# Fitting a helical minibinder to a LuxR-type protein

How do you bury a greasy surface when it has charges all around it? Our target, an HTH luxR-type domain-containing protein from Amycolatopsis, offers leucines and phenylalanines interspersed with arginines and glutamates. Covering the first kind drives away water profitably, while covering the second can be costly without a polar partner.

Everything we will see, from structures to verdicts, comes from computation, and no affinity has been measured.

Here is the target: MIRLVLAGSFTVDAADLKKLLSVAPDIETVEVVGSVDHLCLLAKAGRPMTTLLYAELSEPDIAAAARALAGLDERNTLIVVVESATVAKVRSVLQAGARGIVLPDSPVEELLTAVRAVAAGHPFVPAPFLTSLGERLFTVTAQAGRRRGGHRLTPRELEVLRVMAVGLPNSEIAKKLFISEATARSHVLSILRKLRARNRTEAVANAYRDGLLATEYLLPTATE

And here is our starting minibinder: SPKKIIKELEEAYKKSPEAFKNAAINLFKYYQKQGEEDRKFVLKVFTKFFKKHPEFISVLLKLL

In silico complex, binder last:
Amino acid sequence: MIRLVLAGSFTVDAADLKKLLSVAPDIETVEVVGSVDHLCLLAKAGRPMTTLLYAELSEPDIAAAARALAGLDERNTLIVVVESATVAKVRSVLQAGARGIVLPDSPVEELLTAVRAVAAGHPFVPAPFLTSLGERLFTVTAQAGRRRGGHRLTPRELEVLRVMAVGLPNSEIAKKLFISEATARSHVLSILRKLRARNRTEAVANAYRDGLLATEYLLPTATE
Amino acid sequence: SPKKIIKELEEAYKKSPEAFKNAAINLFKYYQKQGEEDRKFVLKVFTKFFKKHPEFISVLLKLL
């Protein structure tokens, strides 16, 4: 059973929201408070609670609320309503100690899902954020590929790594890939440097640990 | 397939958070060069993965 608290600056909508959320059979109580001080008094008086914060608070104020709740019981959790789910905003709110994030226009079903997830110890973020995060990963990987090689292997180096992982010496790698032995050795040395490995065995182990070889199973969906 | 990709991301995370980050980066790098339908596919799989495993969100936010 979930103790739910609605905190923040409320209008007529707070009463409607309380009514809608109270219909859920796993919501034991829904209480409405107007201040962090009142919120902390409720947290002292009862069992752990999940707070849905409808206020535009600064990061320090969110952190203060989260710390105050966690200080009373670590099972007290905080969901923050944010105007937009940008990566920067979501990172800031989660770093401050919130466990969940919702949007002002989130439907009641999404609010219930967030409350249930956070009460069960899982973070919650809205679906538009997950889309934004994926798009950011496309941008970040494009920039990294253009500016830096880092530890990222070229497609040819990945081919060499796959053959190297079978245990073949440079001469056999060269035969299999139709390149000179000198070229195969050059690729192997580049792989060692990029994977920060002292030898081939360490490079292959690091590749499996870091998921580089497992990535080869993520090729396009010809078998779907 | 979506299931195969999700399983491989799960296995990478079991090895280490760094293995998961590298698997995710390489997945997006590979699909970055594909057509719009393949990019939409990866975003859908990625969203499905995080709905199944919300605890991994913070790991990936450190990437960004």

A script picks the changes, always applying them to the best design so far. Residues numbered up to 64 are the binder's, and every higher number I mention is the target's. The starting design has no reliable bound pose, so we begin with no contacts to assign to its residues.

## The binder's helical faces

We open with glutamate in place of Lys4, in helix 1. Predicted affinity is essentially unchanged. Reversing this charge produces no dependable pose, and we keep the starting design.

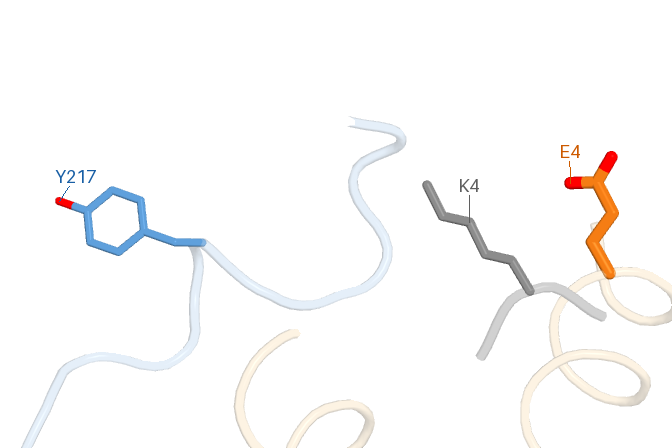
Glutamate in place of Lys4 near target Tyr217, with the old side chain gray, the new one orange and the target blue. In every panel, a dashed line is a polar contact in that particular model; only those that persist from model to model count as bonds in the text.

Next come aspartate in place of Asn26, glutamine in place of Phe46, serine in place of Phe50 and phenylalanine in place of Ile57. This variant is a poorer predicted binder, and its placement remains uncertain. Stripping two aromatic rings from helix 3 may remove useful nonpolar surface, though we cannot separate the changes.

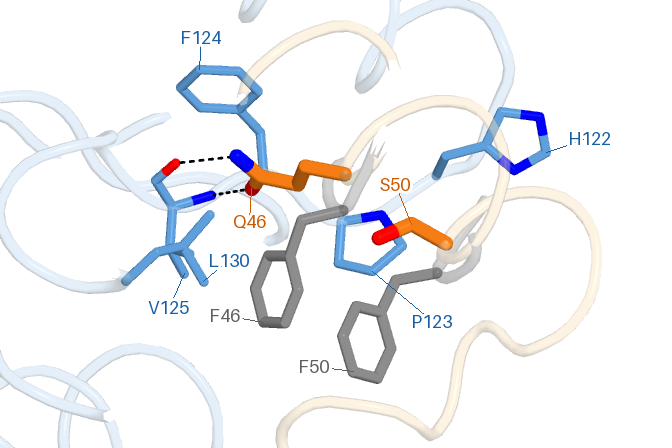
Glutamine in place of Phe46 and serine in place of Phe50 near target Pro123, Phe124 and Leu130, with the old binder overlaid on the new pose.

Now take lysine in place of Ser1, isoleucine in place of Glu8, tryptophan in place of Ile25 and leucine in place of Glu55. Expected affinity stays about level. A pose does emerge, with Trp25 against Val140, Thr141 and Ala144 and Leu55 against Pro123, but it brings no advantage and the changes are dropped.

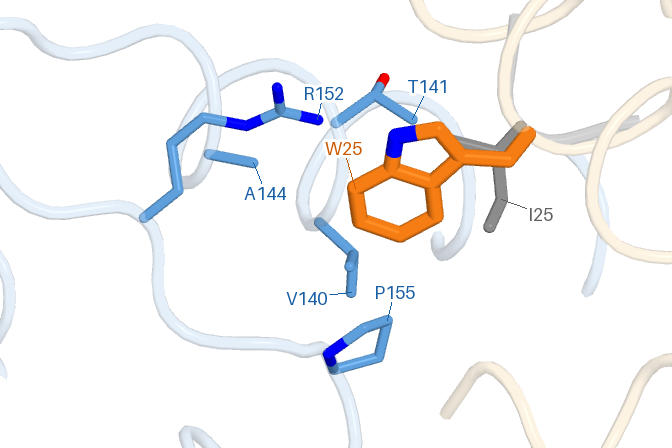
Tryptophan in place of Ile25 beside target Val140, Thr141 and Ala144, with the old binder overlaid on the new pose.

What about aspartate in place of Glu8, isoleucine in place of Ala23 and methionine in place of Arg39? Together they are expected to reduce affinity. With no trustworthy pose, contacts cannot tell us why.

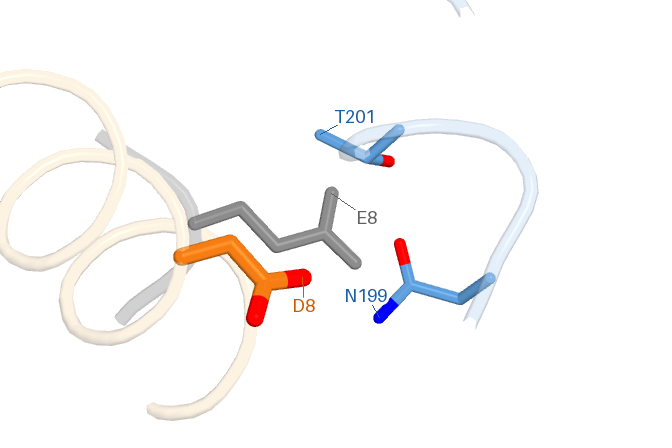
Aspartate in place of Glu8 near target Asn199 and Thr201, with the old binder overlaid on the new pose.

Another variant puts phenylalanine in place of Ile5, valine in place of Phe28, glutamine in place of Phe41 and arginine in place of Leu43. We get a poorer predicted binder, again without a settled pose. Three large hydrophobic side chains become smaller or polar, which could compromise either fold or interface.

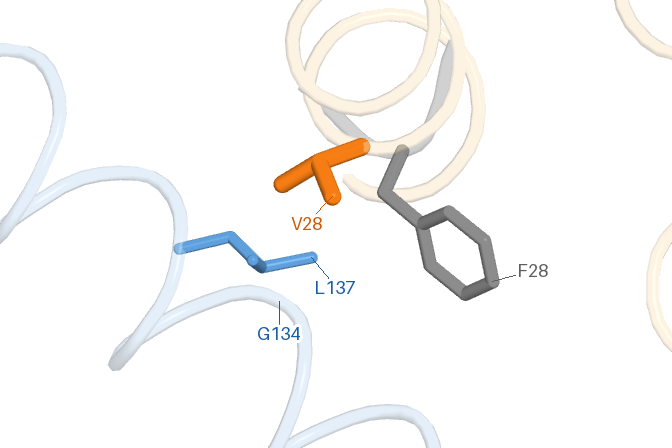
Valine in place of Phe28 near target Gly134 and Leu137, with the old binder overlaid on the new pose.

Then we have histidine in place of Asn22, phenylalanine in place of Tyr30, tryptophan in place of Tyr31 and glutamine in place of Leu61. This set is expected to reduce affinity. The pose stays unresolved, and so does the cause.

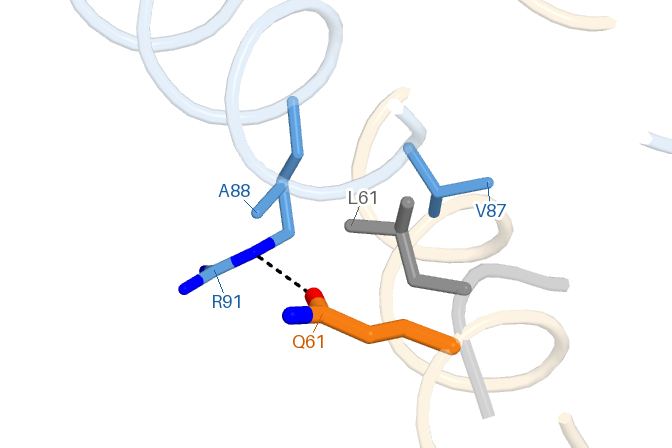
Glutamine in place of Leu61 near target Val87, Ala88 and Arg91, with the old binder overlaid on the new pose.

## Around the binder's C-terminus

Still on the starting design, consider glutamate in place of Lys4, leucine in place of Ile25, glutamate in place of Lys48 and isoleucine in place of Leu64. The variant is neither a better nor a poorer predicted binder, so we set it aside. It does adopt a pose: Leu25 meets Thr141, while Ile64 rests on Arg136 and Val140 and hydrogen-bonds through its backbone to Arg91.

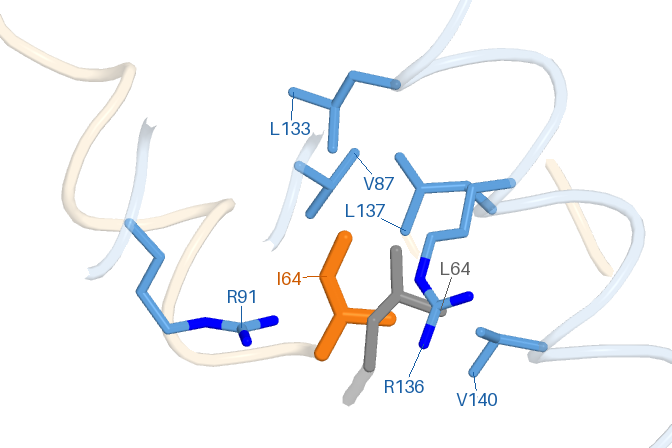
Isoleucine in place of Leu64 among target Arg91, Arg136 and Val140.

Valine in place of Ile57 trims a methyl group from helix 4. Predicted affinity hardly moves, no firm pose appears, and Ile57 stays.

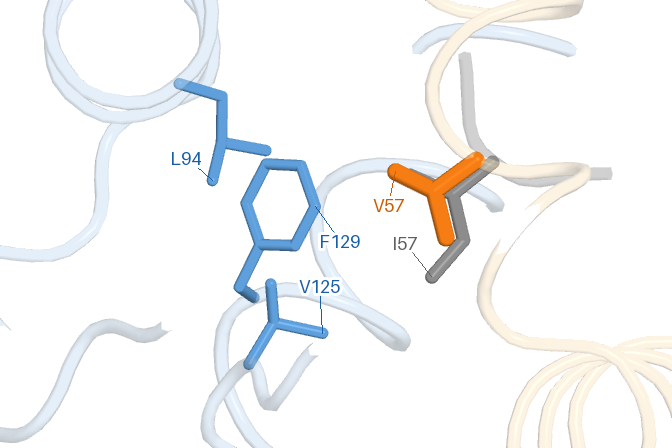
Valine in place of Ile57 near target Leu94, Val125 and Phe129.

We move to lysine in place of Ser1, aspartate in place of Ile25, isoleucine in place of Phe28 and tryptophan in place of Leu43. The result is a poorer predicted binder with no clear placement. Phe28 has now been replaced in two unfavorable variants, which is suggestive, although neither isolates it.

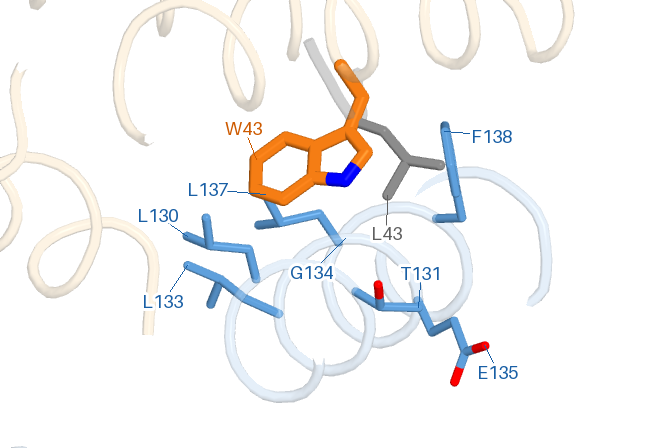
Tryptophan in place of Leu43 near target Thr131, Gly134, Glu135 and Phe138.

Now try valine in place of Leu64, at the very end of the chain. This change is expected to enhance affinity, and it gives us a new best design so far. The binder takes a defined pose, with Val64 nestled among Val87, Leu133, Arg136, Leu137 and Val140. A compact, branched side chain plausibly suits this largely nonpolar patch. Isoleucine reached the same area without a gain, but it had other changes for company.

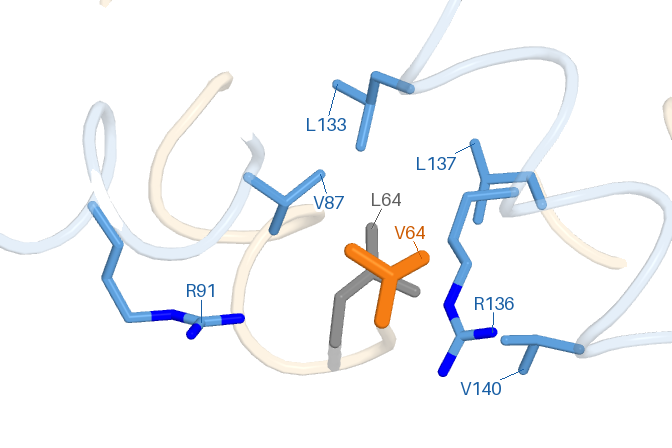
Valine in place of Leu64 among target Val87, Leu133, Arg136, Leu137 and Val140.

## The charged edge and the Pro123 loop

With Val64 installed, we put glutamate in place of Lys29, serine in place of Gln32 and methionine in place of Phe50. Lys29 was lying against Thr141, Gln32 against Phe138 and Ala142, and Phe50 against Leu130. The variant is a better predicted binder, and all three changes carry forward.

Glu29 forms salt bridges with Arg148 and Arg152. Ser32 only grazes the glutamine's partners, and Met50 keeps hold of Leu130. Elsewhere, Asn22 reaches Asp210 and Val64 leaves Val140. Exchanging a positive charge for a negative one beside two arginines is the likeliest explanation, though it is not tested alone.

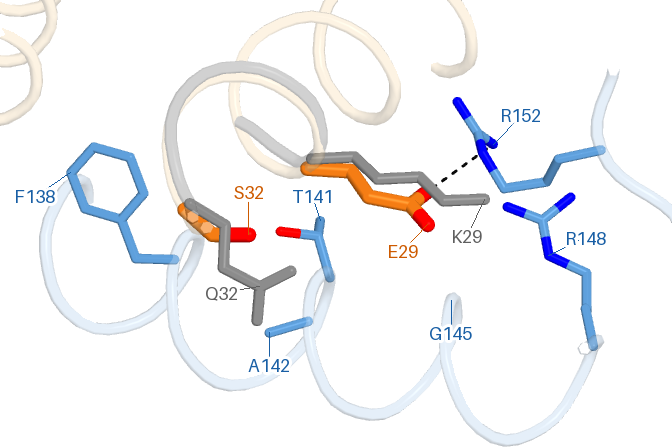
Glutamate in place of Lys29 and serine in place of Gln32 near target Phe138, Ala142, Arg148 and Arg152, with the old binder overlaid on the new pose.

Next are glutamate in place of Lys4, arginine in place of Lys7, valine in place of Thr47 and serine in place of Pro54. Beforehand, Lys4 brushes Tyr217, Lys7 has no consistent partner, Thr47 touches Leu130 and Pro54 touches Pro123. These changes are expected to enhance affinity, and we keep them.

The binder shifts. Val47 covers both Leu130 and Thr131, and Ser54 adds a hydrogen bond to the backbone of Pro123, which proline cannot donate. Asn26 gains one to the backbone of Leu153, Tyr30 meets Thr154, and Asn22 leaves Asp210. These gains may outweigh the awkward position of Glu4 near Glu159, while Arg7 still lacks a steady partner.

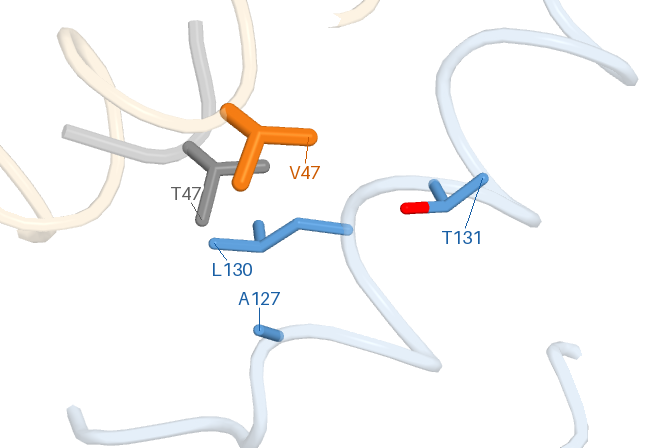
Valine in place of Thr47 beside target Ala127, Leu130 and Thr131.

Onto that design go glycine in place of Ser1, aspartate in place of Glu55, methionine in place of Ser58 and isoleucine in place of Leu61. Neither serine has a lasting contact, Glu55 skims His122 and Pro123, and Leu61 lies on Arg91 and Phe129. Out comes a better predicted binder, now the best design so far.

Asp55 hydrogen-bonds to His122, Met58 reaches Leu94 and Gln95, and Ile61 adds Leu133 to the leucine's partners. Gly1 stays free. Leu43 picks up Thr131 and Ile57 trades Val125 for Pro123, while Tyr30 and Tyr31 lose some packing. Fuller coverage by helix 4 probably helps, but the changes share the credit.

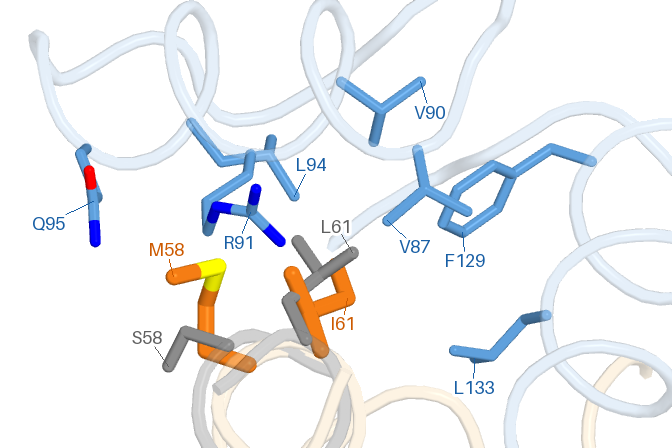
Isoleucine in place of Leu61 and methionine in place of Ser58 among target Arg91, Leu94, Gln95, Phe129 and Leu133.

## The face of the target around Phe138

Consider leucine in place of Ala19, histidine in place of Ile25, tyrosine in place of Phe28 and leucine in place of Ile61. Ala19 has no regular partner, and Ile25 just brushes Thr141 and Arg152. Phe28 spans Gly134, Leu137, Phe138 and Thr141, while Ile61 contacts Arg91, Phe129 and Leu133. This variant is a far poorer predicted binder.

The pose moves. His25 presses on Thr141, Tyr28 slides to Phe138 and Ala142, and Leu61 loses Leu133. Glu8 gives up a salt bridge to Arg162, and Asn26 comes off Arg152. A displaced helix 2 could account for much of this.

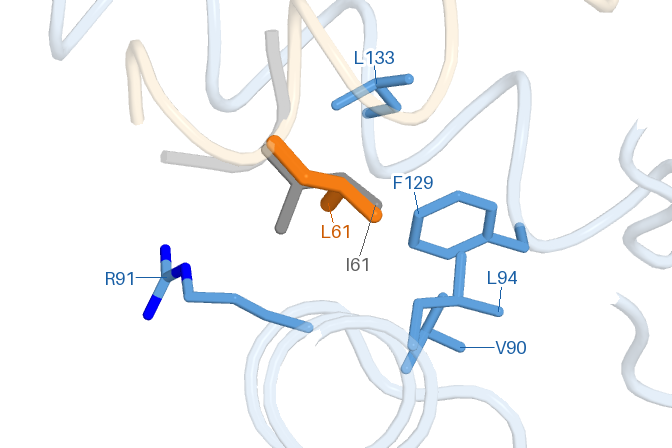
Leucine in place of Ile61 near target Arg91, Phe129 and Leu133.

Returning to the best design so far, we put methionine in place of Glu4, alanine in place of Val42, glutamate in place of Leu43 and phenylalanine in place of Leu63. Glu4 by now pairs with Arg156, Val42 touches Phe138, Leu43 covers Thr131, Gly134 and Glu135, and Leu63 touches Leu137. The changes are expected to reduce affinity sharply.

Met4 packs against Pro155 and Arg156 without a salt bridge, Ala42 falls short of the target, and Glu43 sits near the like-charged Glu135. Asn26 also loses its hydrogen bond to Leu153. Phe63 adds Val140, but that apparently cannot offset repulsion and lost packing.

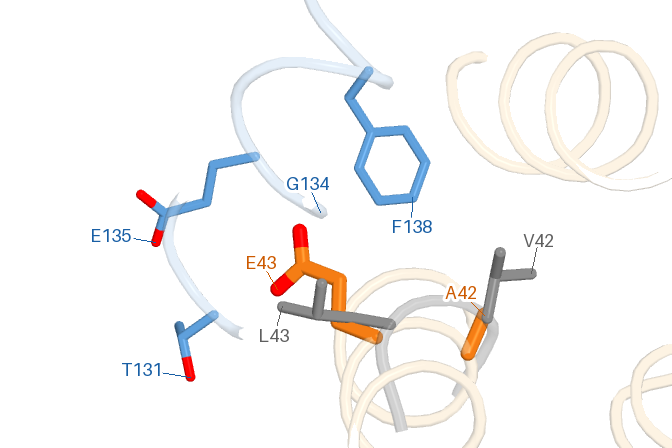
Glutamate in place of Leu43 and alanine in place of Val42 near target Thr131, Gly134, Glu135 and Phe138.

Now look at histidine in place of Ile25 by itself, where the isoleucine has only glancing contact with Thr141 and Arg152. On its own, it makes a much poorer predicted binder.

His25 packs on Phe138 and Thr141 and hydrogen-bonds to the Phe138 backbone. But the binder shifts, and despite new contacts elsewhere, Glu8 again loses Arg162 and Asn26 again loses Arg152. I infer that histidine draws the binder into a less favorable register, which could also explain the earlier variant containing it. Tryptophan and leucine here came with no net loss, though in designs that had no established pose to disturb.

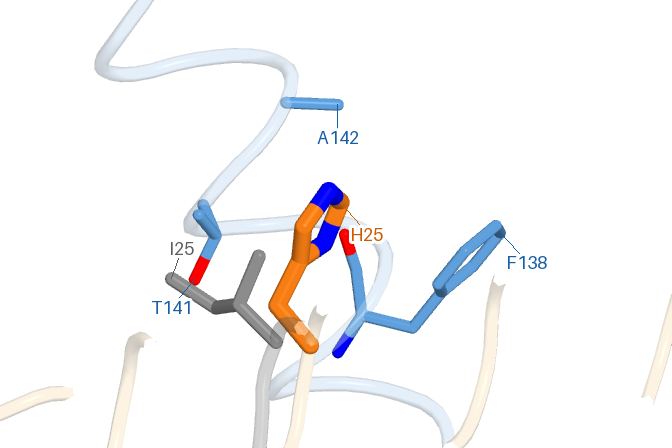
Histidine in place of Ile25 beside target Phe138, Thr141 and Ala142, with the old binder overlaid on the new pose.

Then we try tyrosine in place of Arg7, phenylalanine in place of Tyr31, valine in place of Arg39 and glutamate in place of Phe46. Arg7 currently pairs with Glu159, Tyr31 grazes Phe138 and Pro155, Arg39 leans on Phe138, and Phe46 covers Leu133, Gly134 and Leu137. Expected affinity falls steeply, and the defined pose disappears. A carboxylate on that nonpolar patch is my main suspect, consistent with the earlier variant carrying Gln46, though neither isolates the position.

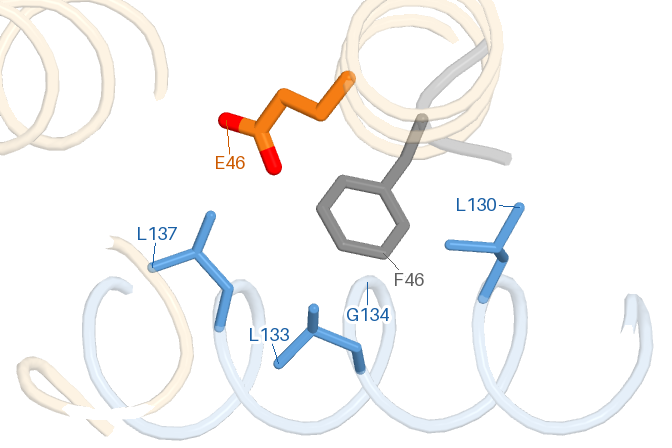
Glutamate in place of Phe46 near target Leu130, Leu133, Gly134 and Leu137.

Take threonine in place of Ile5, phenylalanine in place of Asn26, glycine in place of Arg39 and glutamate in place of Met50. Ile5 lightly contacts Pro155, Asn26 packs on Arg152 and Leu158 while bonding to the Leu153 backbone, Arg39 touches Phe138, and Met50 touches Leu130. This is a far poorer predicted binder, with no reliable pose. Phenylalanine cannot supply the asparagine's hydrogen bond, glycine may loosen helix 3, and glutamate is an unlikely partner for Leu130. Any of these could contribute.

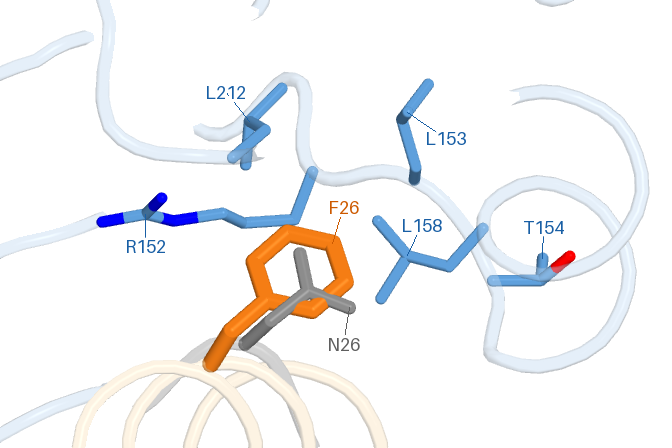
Phenylalanine in place of Asn26 near target Arg152, Leu153 and Leu158, with the variant overlaid on the earlier design's pose.

## The interface as a whole

The best design overall is the one completed by Gly1, Asp55, Met58 and Ile61. It is a far better predicted binder than the start, with a confidently modelled interface.

Its sequence is: GPKEIIRELEEAYKKSPEAFKNAAINLFEYYSKQGEEDRKFVLKVFVKFMKKHSDFIMVLIKLV

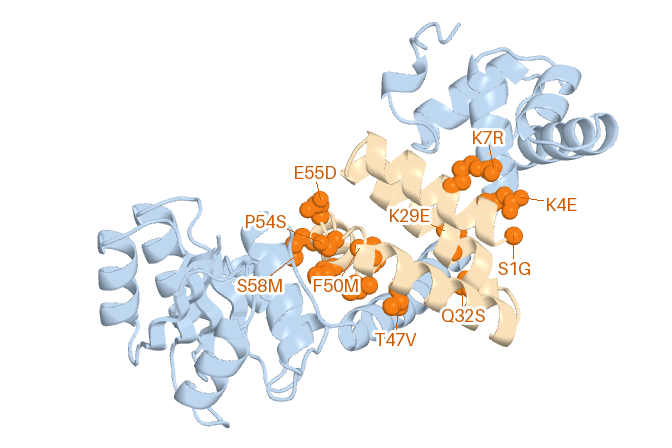
The final complex, with the target pale blue, the binder pale orange and side chains that differ from the start as orange spheres.

So what does this target want? The predictions favor a nonpolar center, with Phe28, Val42, Leu43, Phe46, Val47 and Met50 covering the stretch from Leu130 to Thr141. Met58 and Ile61 extend that cover toward Leu94 and Phe129. A small branched residue suits position 64, where valine is the one gain shown by a single change.

Around that center, they favor matched polar groups: Glu29 for Arg148 and Arg152, Glu4 for Arg156, Arg7 for Glu159 and Glu8 for Arg162. Short hydrogen-bonding side chains fit at the loops, with Asn26 at Leu153, Ser54 at Pro123 and Asp55 at His122.

They disfavor histidine at position 25 and, on evidence from combined changes only, acids at 43, 46 or 50, or replacing Phe28 or Asn26. A new contact appears worthwhile only when the rest of the interface can accommodate it.